The target is a DUF2087 domain-containing protein from Arthrobacter terrae, or possibly one domain of it: MLTGIPRNAADRDEVLAHLVIRLFGTEDVLSEPEVNRLLSTVTADVPTLRRALVDFAFLRRDRDGSLYWRTA

The starting binder is a nanobody (VHH): QVQLQESGGGLVQAGGSLRLSCAASGTFFRNKIMGWYRQAPGKQREWVAGINFKGSTAYADFVKGRFTISRDNAKNTVFLQMNSLKPEDTAVYYCNRIADEDDDDVLPWGKGTQVTVSS

The two are predicted to dock like this:
């Protein structure tokens, strides 16, 4: 269970990259509830982790947050 | 000039099925994420389903396994198979590209196709 996102950028990116690879397939699209369900297996603070994955370009999403996918 | 044309709607009794089609002229779907949306009277348009270029799919929670999105890239067409229809599914249904939040890659909306589910 992740207790927080590392403040150091290199440590943060390593954690986020490992999480995205573990939780999401490269060819998948997902609804926000599906993303939330996967993230809930590793954090109690799903909105913060989801925002970090999008902000640091590990996930992409449409404008209203209906659909998410991996960047690569 | 890109035009989207939805078809396959109609009047059906609750529990019934419809298959919607979406075709485009002036563009190709084959490398795009495509989606279905719906708009009931007095409500905002809402996302129903999405499908990427490799065939991966996602659905809004209200679908609950009743609808299936699919695509035929050779025919430049996207489909929505709708089963177990309920009166609350009554809406005009639209297709479009699903654009990244940083992109303005959404096509002009088509006229949509009316789905009316009677009790």
């Amino acid at each position: 269970m992740l207790t927080g996102i590392p403040r150091n950028a290199a440590d943060r990116d390593e954690v986020l990259a490992h999480l995205v690879i573990r939780l999401f397939g490269t060819e998948d699209v997902l609804s926000e509830p599906e993303v939330n369900r996967l993230l809930s297996t590793v954090t109690a603070d799903v909105p913060t982790l989801r925002r970090a994955l999008v902000d640091f370009a590990f996930l992409r999403r449409d404008r209203d947050g209906s659909l998410y996918w991996r960047t690569a | 000039q890109v035009q989207l044309q939805e078809s396959g709607g109609g009047l059906v009794q609750a529990g019934g099925s419809l298959r919607l089609s979406c075709a485009a002229s002036g563009t190709f779907f084959r490398n795009k994420i495509m989606g279905w949306y719906r708009q009931a009277p007095g409500k905002q348009r809402e996302w129903v389903a999405g499908i990427n270029f490799k065939g991966s799919t996602a659905y809004a929670d209200f679908v609950k396994g009743r609808f299936t999105i699919s695509r035929d890239n050779a025919k430049n067409t996207v489909f929505l198979q709708m089963n177990s229809l309920k009166p609350e599914d009554t809406a005009v249904y639209y297709c479009n590209r699903i654009a990244d939040e940083d992109d303005d890659d959404v096509l002009p909306w088509g006229k949509g196709t009316q789905v009316t589910v009677s009790s």

The site spans two stretches of the target. One runs from the acidic Glu27 and Asp28 through Val29, Leu30 and Ser31 to a helix carrying Pro33 and Glu34. The other includes Arg60, Arg61, Leu67 and Trp69 on strands, with Asp62, Arg63 and Ser66 in the intervening loop. The binder's CDR2 faces the first stretch, while its acidic CDR3 faces the second.

All structures and binding outcomes here are computed predictions, not measurements. Numbering is sequential along each chain rather than by an antibody scheme, and every mutation is in the binder.

## Mutant 1: positions 56 and 59

There is reason to expect that aspartate in place of Ser56, with arginine in place of Tyr59, makes binding much weaker. Ser56 rests against target Asp28 and hydrogen-bonds to the Val29 backbone, while Tyr59 only grazes target Ser31. The mutant has no reliable pose. Repulsion from the target's acidic loop is plausible, but either mutation could be responsible.

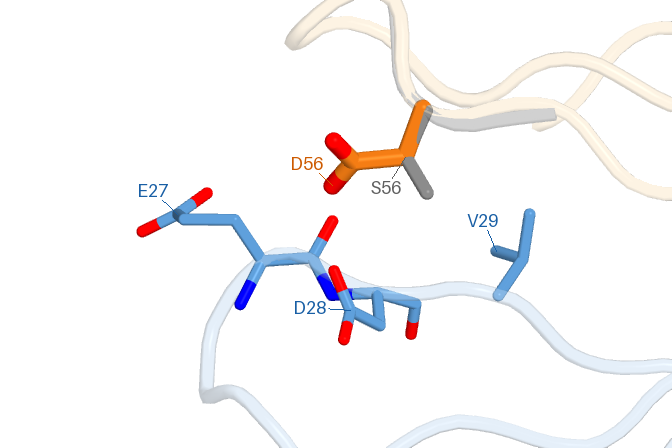
Aspartate in place of Ser56, overlaid on the earlier pose near target Glu27, Asp28 and Val29, with the old side chain gray, the new one orange and target residues blue. The close-ups each come from a single predicted structure, whose polar contacts are dashed; some don't hold up in repeat predictions, and the text doesn't count them.

## Mutant 2: positions 57 and 103

With alanine in place of Thr57 and glutamate in place of Asp103, the binder is predicted to outbind the running best, still the starting design. Position 57 just brushes target Val29 either way. Position 103 goes from grazing target Arg63 to hydrogen-bonding with it through the backbone, while binder Ser56 stops leaning on target Asp28. The new bond may help, though neither mutation is tested alone. Both carry forward.

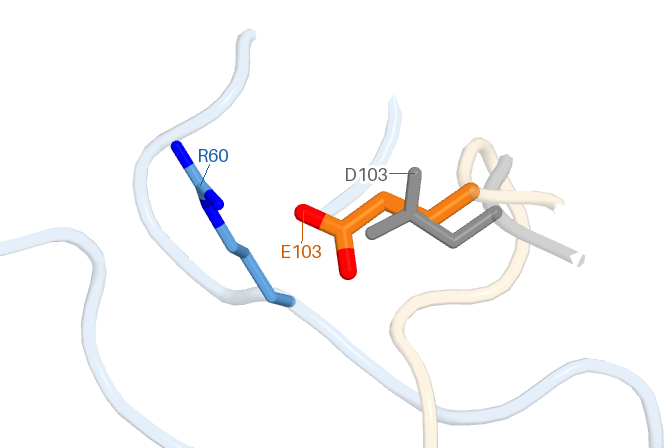
Glutamate in place of Asp103, shown with target Arg60.

## Mutant 3: position 100

The form with alanine in place of Asp100 performs better in the model than the running best. Asp100 lies against target Arg60 and forms a salt bridge with it; alanine instead packs against target Trp69, and binder Glu103 picks up the bridge. Binder Glu101 loses contact with target Asp62, and binder Asp104 its bridge to target Arg63. A small nonpolar group probably suits the indole ring while relieving crowding among CDR3's acids. Ala100 joins the running best.

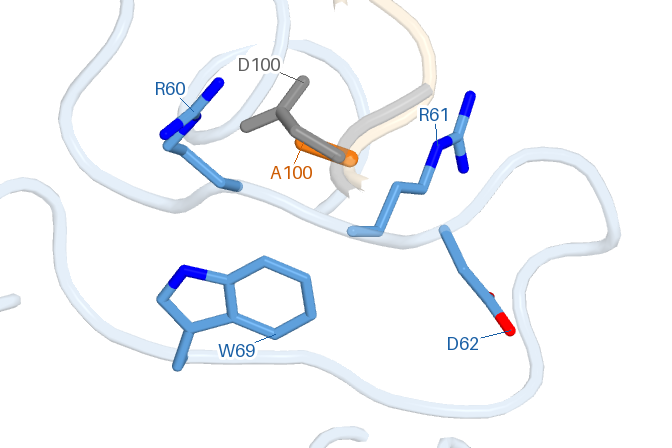
Alanine in place of Asp100, among target Arg60, Arg61, Asp62 and Trp69.

## Mutant 4: position 54

Arginine in place of Lys54 is expected to make binding neither stronger nor weaker. Lysine hardly reaches target Glu27, whereas arginine lies against it and forms a salt bridge, and binder Ser56 gains a hydrogen bond to that residue's backbone. Such ion pairs may repay little more than the cost of shedding water. Lys54 stays.

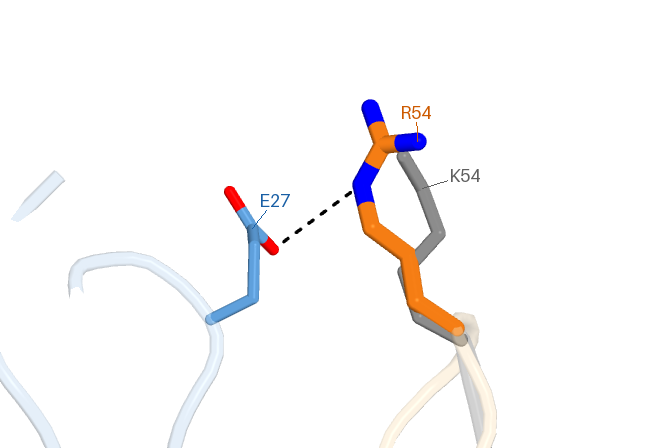
Arginine in place of Lys54, beside target Glu27.

## Mutant 5: positions 33 and 100

Given arginine in place of Ile33 and glutamine in place of Ala100, the binder is predicted to fall far short of the running best. Both original residues pack against target Trp69, and no dependable pose emerges without them. Longer, polar side chains may disrupt this nonpolar contact, though their effects cannot be separated.

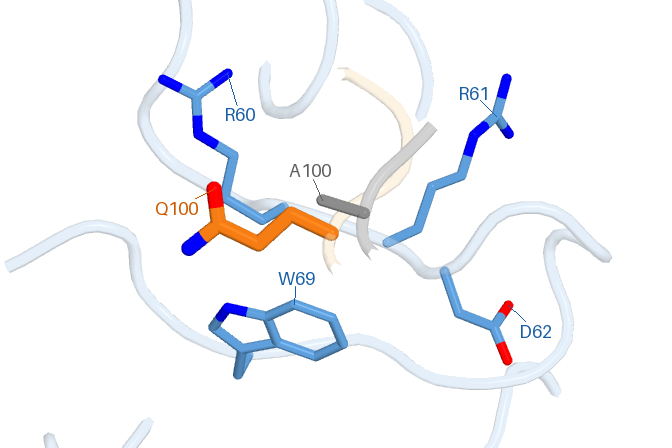
Glutamine in place of Ala100, with target Arg60, Arg61, Asp62 and Trp69.

## Mutant 6: positions 58 and 102

The form with serine in place of Ala58 and proline in place of Asp102 is modeled as much worse than the running best. Ala58 nestles against target Val29, Leu30 and Ser31, and Asp102 pairs with target Arg60. The mutant cannot be placed with confidence. Burying a hydroxyl, losing the salt bridge or constraining CDR3 could each contribute.

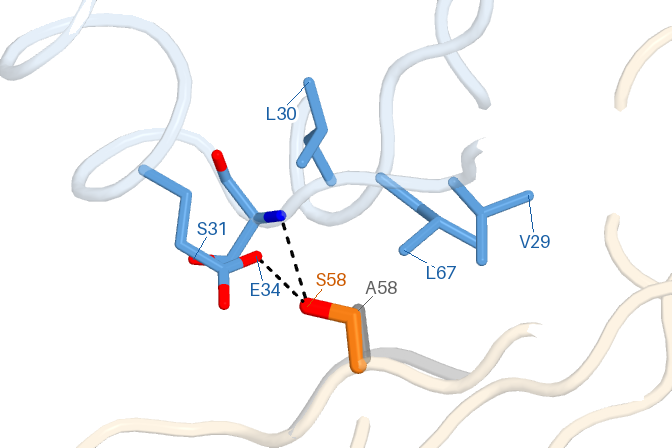
Serine in place of Ala58, near target Val29, Leu30, Ser31, Glu34 and Leu67.

## Mutant 7: position 52

There is reason to expect that threonine in place of Asn52 weakens binding. Threonine keeps the contact with target Val29 but loses the hydrogen bond to the target's Glu27 backbone, perhaps because its hydroxyl cannot reach as far as asparagine's amide. A backbone hydrogen bond gained between binder Glu101 and target Arg63 apparently does not compensate.

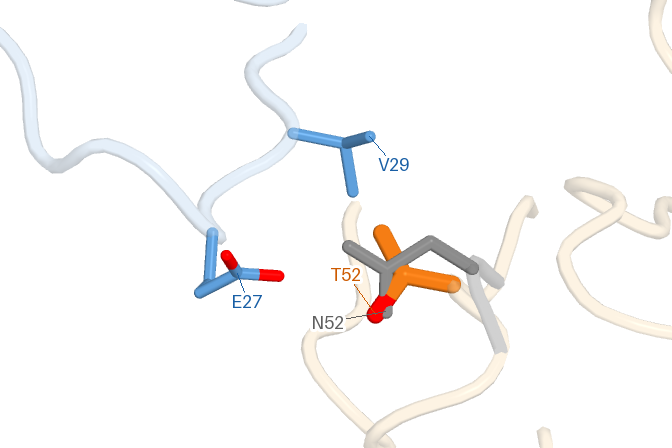
Threonine in place of Asn52, next to target Glu27 and Val29.

## Mutant 8: positions 104 and 106

With glutamine in place of both Asp104 and Val106, the binder is predicted to track the running best closely. Both positions only skim target Arg63, before and after, so they probably lie at the rim of the interface. Neither mutation is kept.

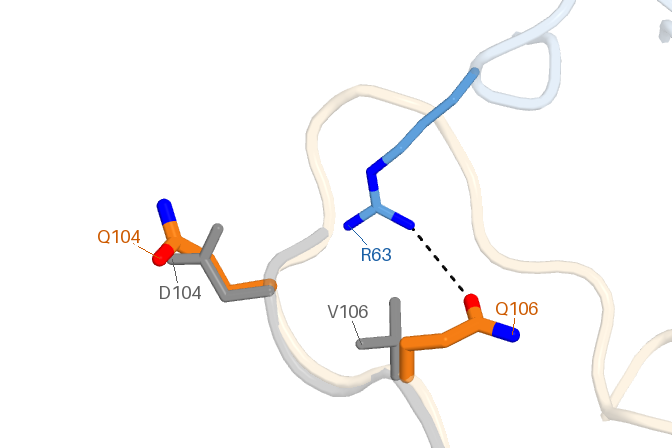
Glutamine in place of Asp104 and Val106, with target Arg63.

## Mutant 9: positions 98 and 103

The form with valine in place of Ile98 and aspartate in place of Glu103 has worse predicted binding than the running best. Valine preserves the packing on target Asp62 and Leu67 and adds Trp69. Aspartate keeps the backbone hydrogen bond to target Arg63 but gives up both the packing and the salt bridge with Arg60. Glutamate's extra reach seems useful, although valine may share responsibility.

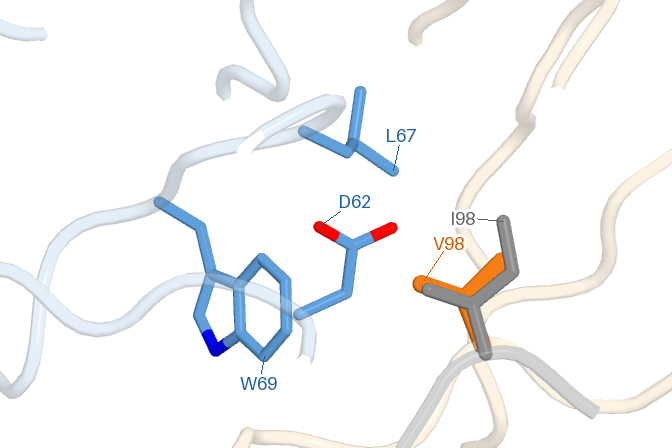
Valine in place of Ile98, against target Asp62, Leu67 and Trp69.

## Mutant 10: position 98

Phenylalanine in place of Ile98 is expected to make binding far weaker. Isoleucine sits against target Asp62 and Leu67, whereas the mutant yields no trustworthy pose. Both side chains are hydrophobic, so the likely problem is shape: a rigid ring may not fit this space.

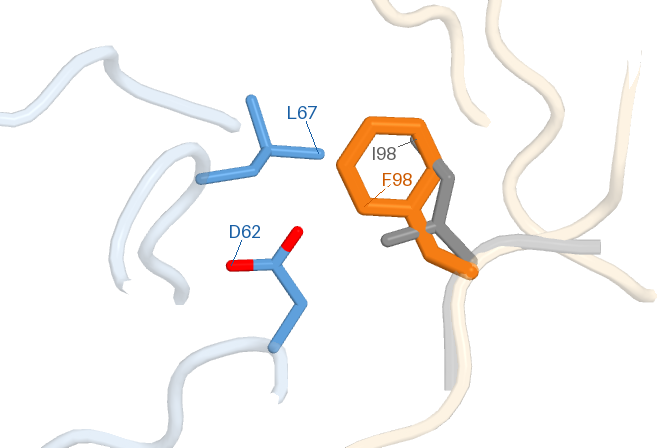
Phenylalanine in place of Ile98, beside target Asp62 and Leu67.

## Mutant 11: positions 100 and 106

Carrying tyrosine in place of Ala100 and tryptophan in place of Val106, the binder is predicted to underperform the running best by a wide margin. Tyrosine adds target Arg60 to the Trp69 contact, while position 106 still only grazes target Arg63. Binder Lys64, Ile98 and Ala99 gain contacts with target Glu34, Trp69 and Arg63, respectively, but binder Trp47 and Glu101 lose their packing on target Ser31 and Arg63. The added bulk may shift the binder into a poorer fit.

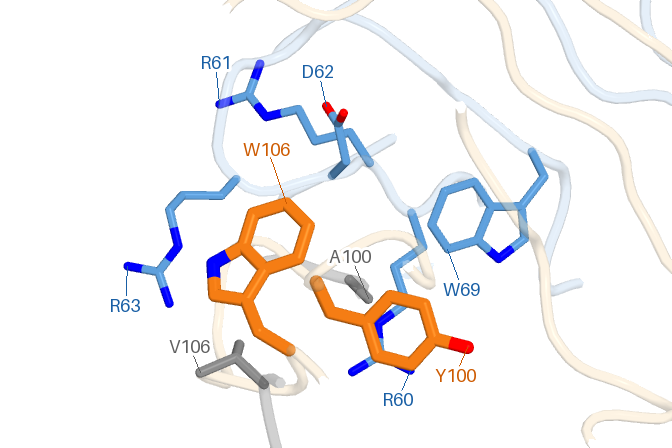
Tyrosine in place of Ala100 and tryptophan in place of Val106, with target Arg60, Arg63 and Trp69.

## Mutant 12: positions 58 and 101

In the model, the form with valine in place of Ala58 and arginine in place of Glu101 performs far worse than the running best. Glu101 holds target Arg61 by a salt bridge and a backbone-to-backbone hydrogen bond, and packs against Arg61 and Arg63. No convincing pose remains. Arginine could repel these neighbors, and valine could crowd the target's Val29 to Ser31 stretch.

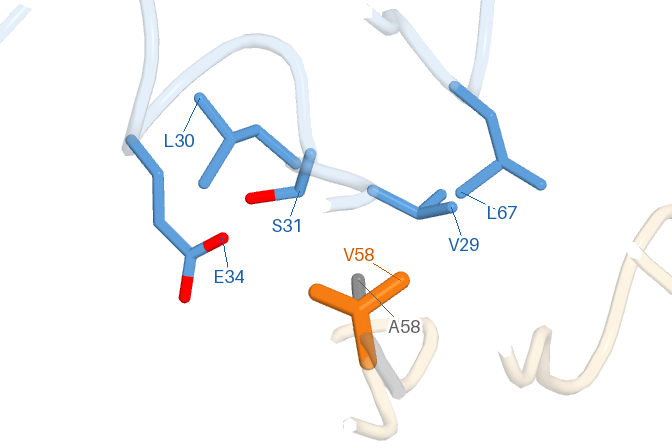
Valine in place of Ala58, near target Val29, Leu30 and Ser31.

## Mutant 13: position 52

There is reason to expect that valine in place of Asn52 greatly weakens binding. It still touches target Val29 but cannot hydrogen-bond to the Glu27 backbone, and binder Ser56 switches its own bond from target Val29 to Glu27. Valine resembles threonine in shape yet fares worse, suggesting that polarity matters here as well as reach.

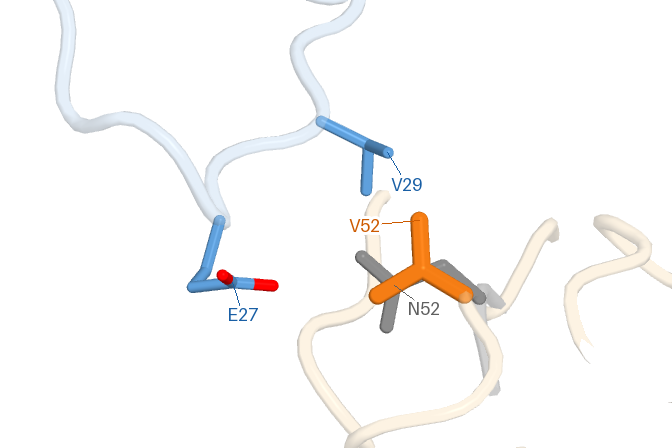
Valine in place of Asn52, with target Glu27 and Val29.

## Mutant 14: positions 99 and 101

With proline in place of Ala99 and arginine in place of Glu101, the binder is predicted to lag far behind the running best. Ala99 lightly touches target Arg61, Asp62, Arg63 and Trp69, and the mutant's pose is unresolved. A second large loss involving Arg101 points toward repulsion from the target's arginines, though proline could also distort CDR3.

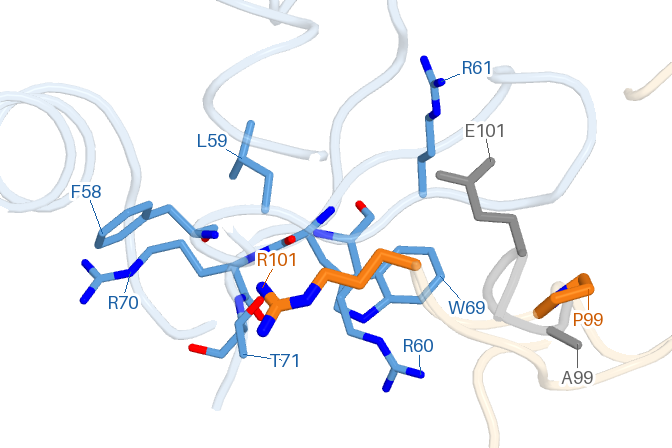
Proline in place of Ala99 and arginine in place of Glu101, overlaid on the earlier pose near target Arg60, Arg61 and Trp69.

## Mutant 15: positions 56 and 104

The form with leucine in place of both Ser56 and Asp104 is modeled on a par with the running best. Position 56 trades its hydrogen bond to the target's Val29 backbone for packing on Glu27, position 104 loses its faint touch on target Arg63, and binder Ile98 gains target Trp69. The serine's bond seems replaceable, but neither leucine is kept.

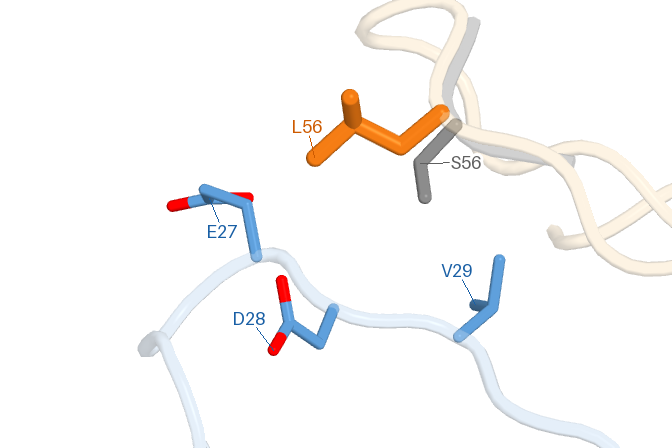
Leucine in place of Ser56, by target Glu27, Asp28 and Val29.

## Mutant 16: position 104

Lysine in place of Asp104 is expected to leave binding about as strong as before. Aspartate only brushes target Arg63, and lysine makes no lasting contact, which may explain why reversing the charge is tolerated. Binder Glu103 loses its salt bridge to target Arg60, so that bridge alone may not be decisive. Asp104 stays.

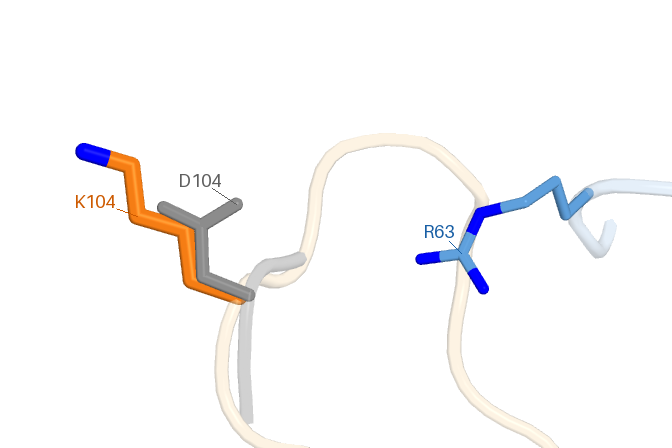
Lysine in place of Asp104, with target Arg63.

## Mutant 17: position 100

With tyrosine in place of Ala100 as its only mutation, the binder is predicted to underperform the running best. Tyrosine keeps target Trp69, adds Arg60 and makes a backbone hydrogen bond to Arg63. Binder Ala99 also engages target Arg63 and binder Lys54 bridges to target Glu27, while binder Glu101 loses its packing on Arg63. These mostly added contacts do not explain the loss; strain is possible. Mutant 11's steeper drop suggests that Trp106 adds a penalty there.

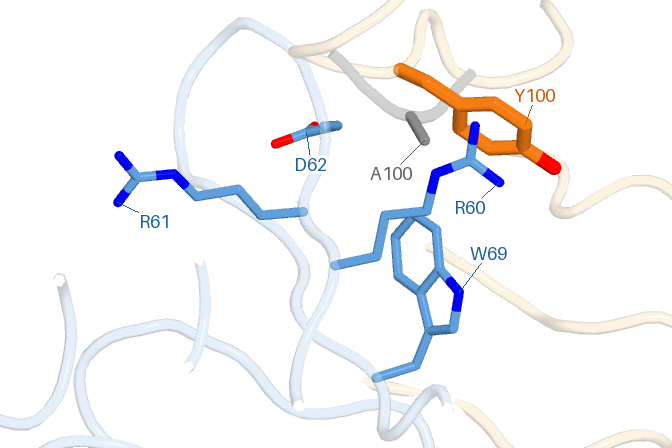
Tyrosine in place of Ala100, among target Arg60, Arg61, Asp62 and Trp69.

## Mutant 18: positions 52 and 56

The form with tryptophan in place of Asn52 and aspartate in place of Ser56 is computed to bind much worse than the running best. The original pair hydrogen-bonds to the target backbone at Glu27 and Val29, and the mutant has no credible pose. Excess bulk at 52, or an acid facing the acidic loop, could account for this.

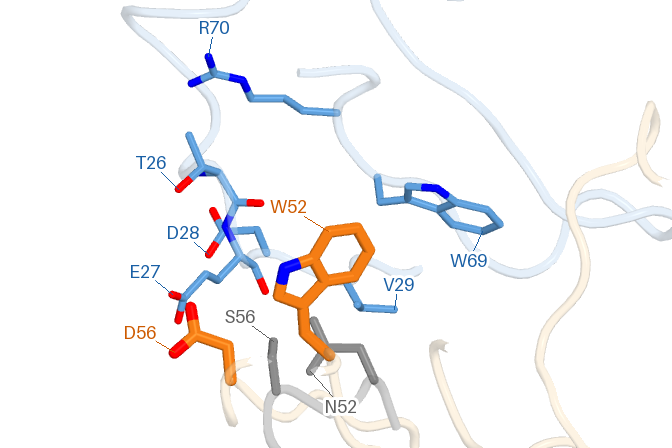
Tryptophan in place of Asn52 and aspartate in place of Ser56, near target Glu27, Asp28 and Val29.

## The overall best and what the target wants

The best design is mutant 3, with alanine in place of Thr57 and Asp100 and glutamate in place of Asp103: QVQLQESGGGLVQAGGSLRLSCAASGTFFRNKIMGWYRQAPGKQREWVAGINFKGSAAYADFVKGRFTISRDNAKNTVFLQMNSLKPEDTAVYYCNRIAAEDEDDVLPWGKGTQVTVSS

It is predicted to bind far better than the start, with moderate confidence in its interface.

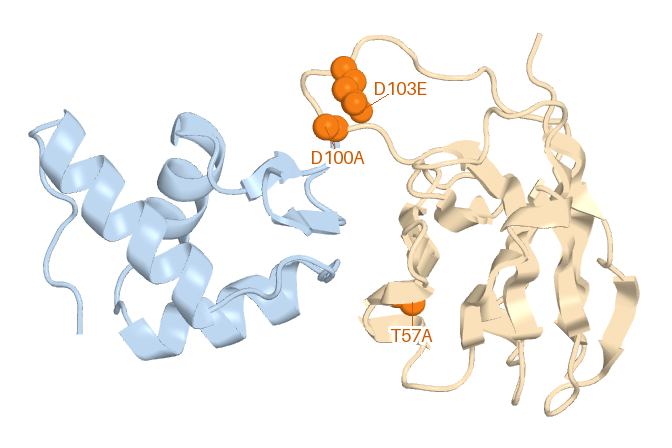
The whole final complex, with the target pale blue, the binder pale orange and side chains that differ from the start as orange spheres.

The predictions favor closely fitting nonpolar residues on the binder: Ile33 and Ala100 against target Trp69, Ile98 against target Asp62 and Leu67, and Ala58 against target Val29 to Ser31. Binder Trp47, never varied, covers target Ser31, Ser66 and Leu67. They also favor asparagine at 52 for the target's Glu27 backbone, and acids at 101 to 103, with Glu101 meeting target Arg61, and Asp102 and Glu103 meeting target Arg60.

Binder positions 54 and 104 appear tolerant. The predictions argue against phenylalanine at 98, tyrosine or aspartate at 100, and threonine or valine at 52. Aspartate at 56, arginine at 33 or 101, larger residues at 58, proline at 99 or 102 and tryptophan at 106 also look risky, though each appears only alongside another mutation.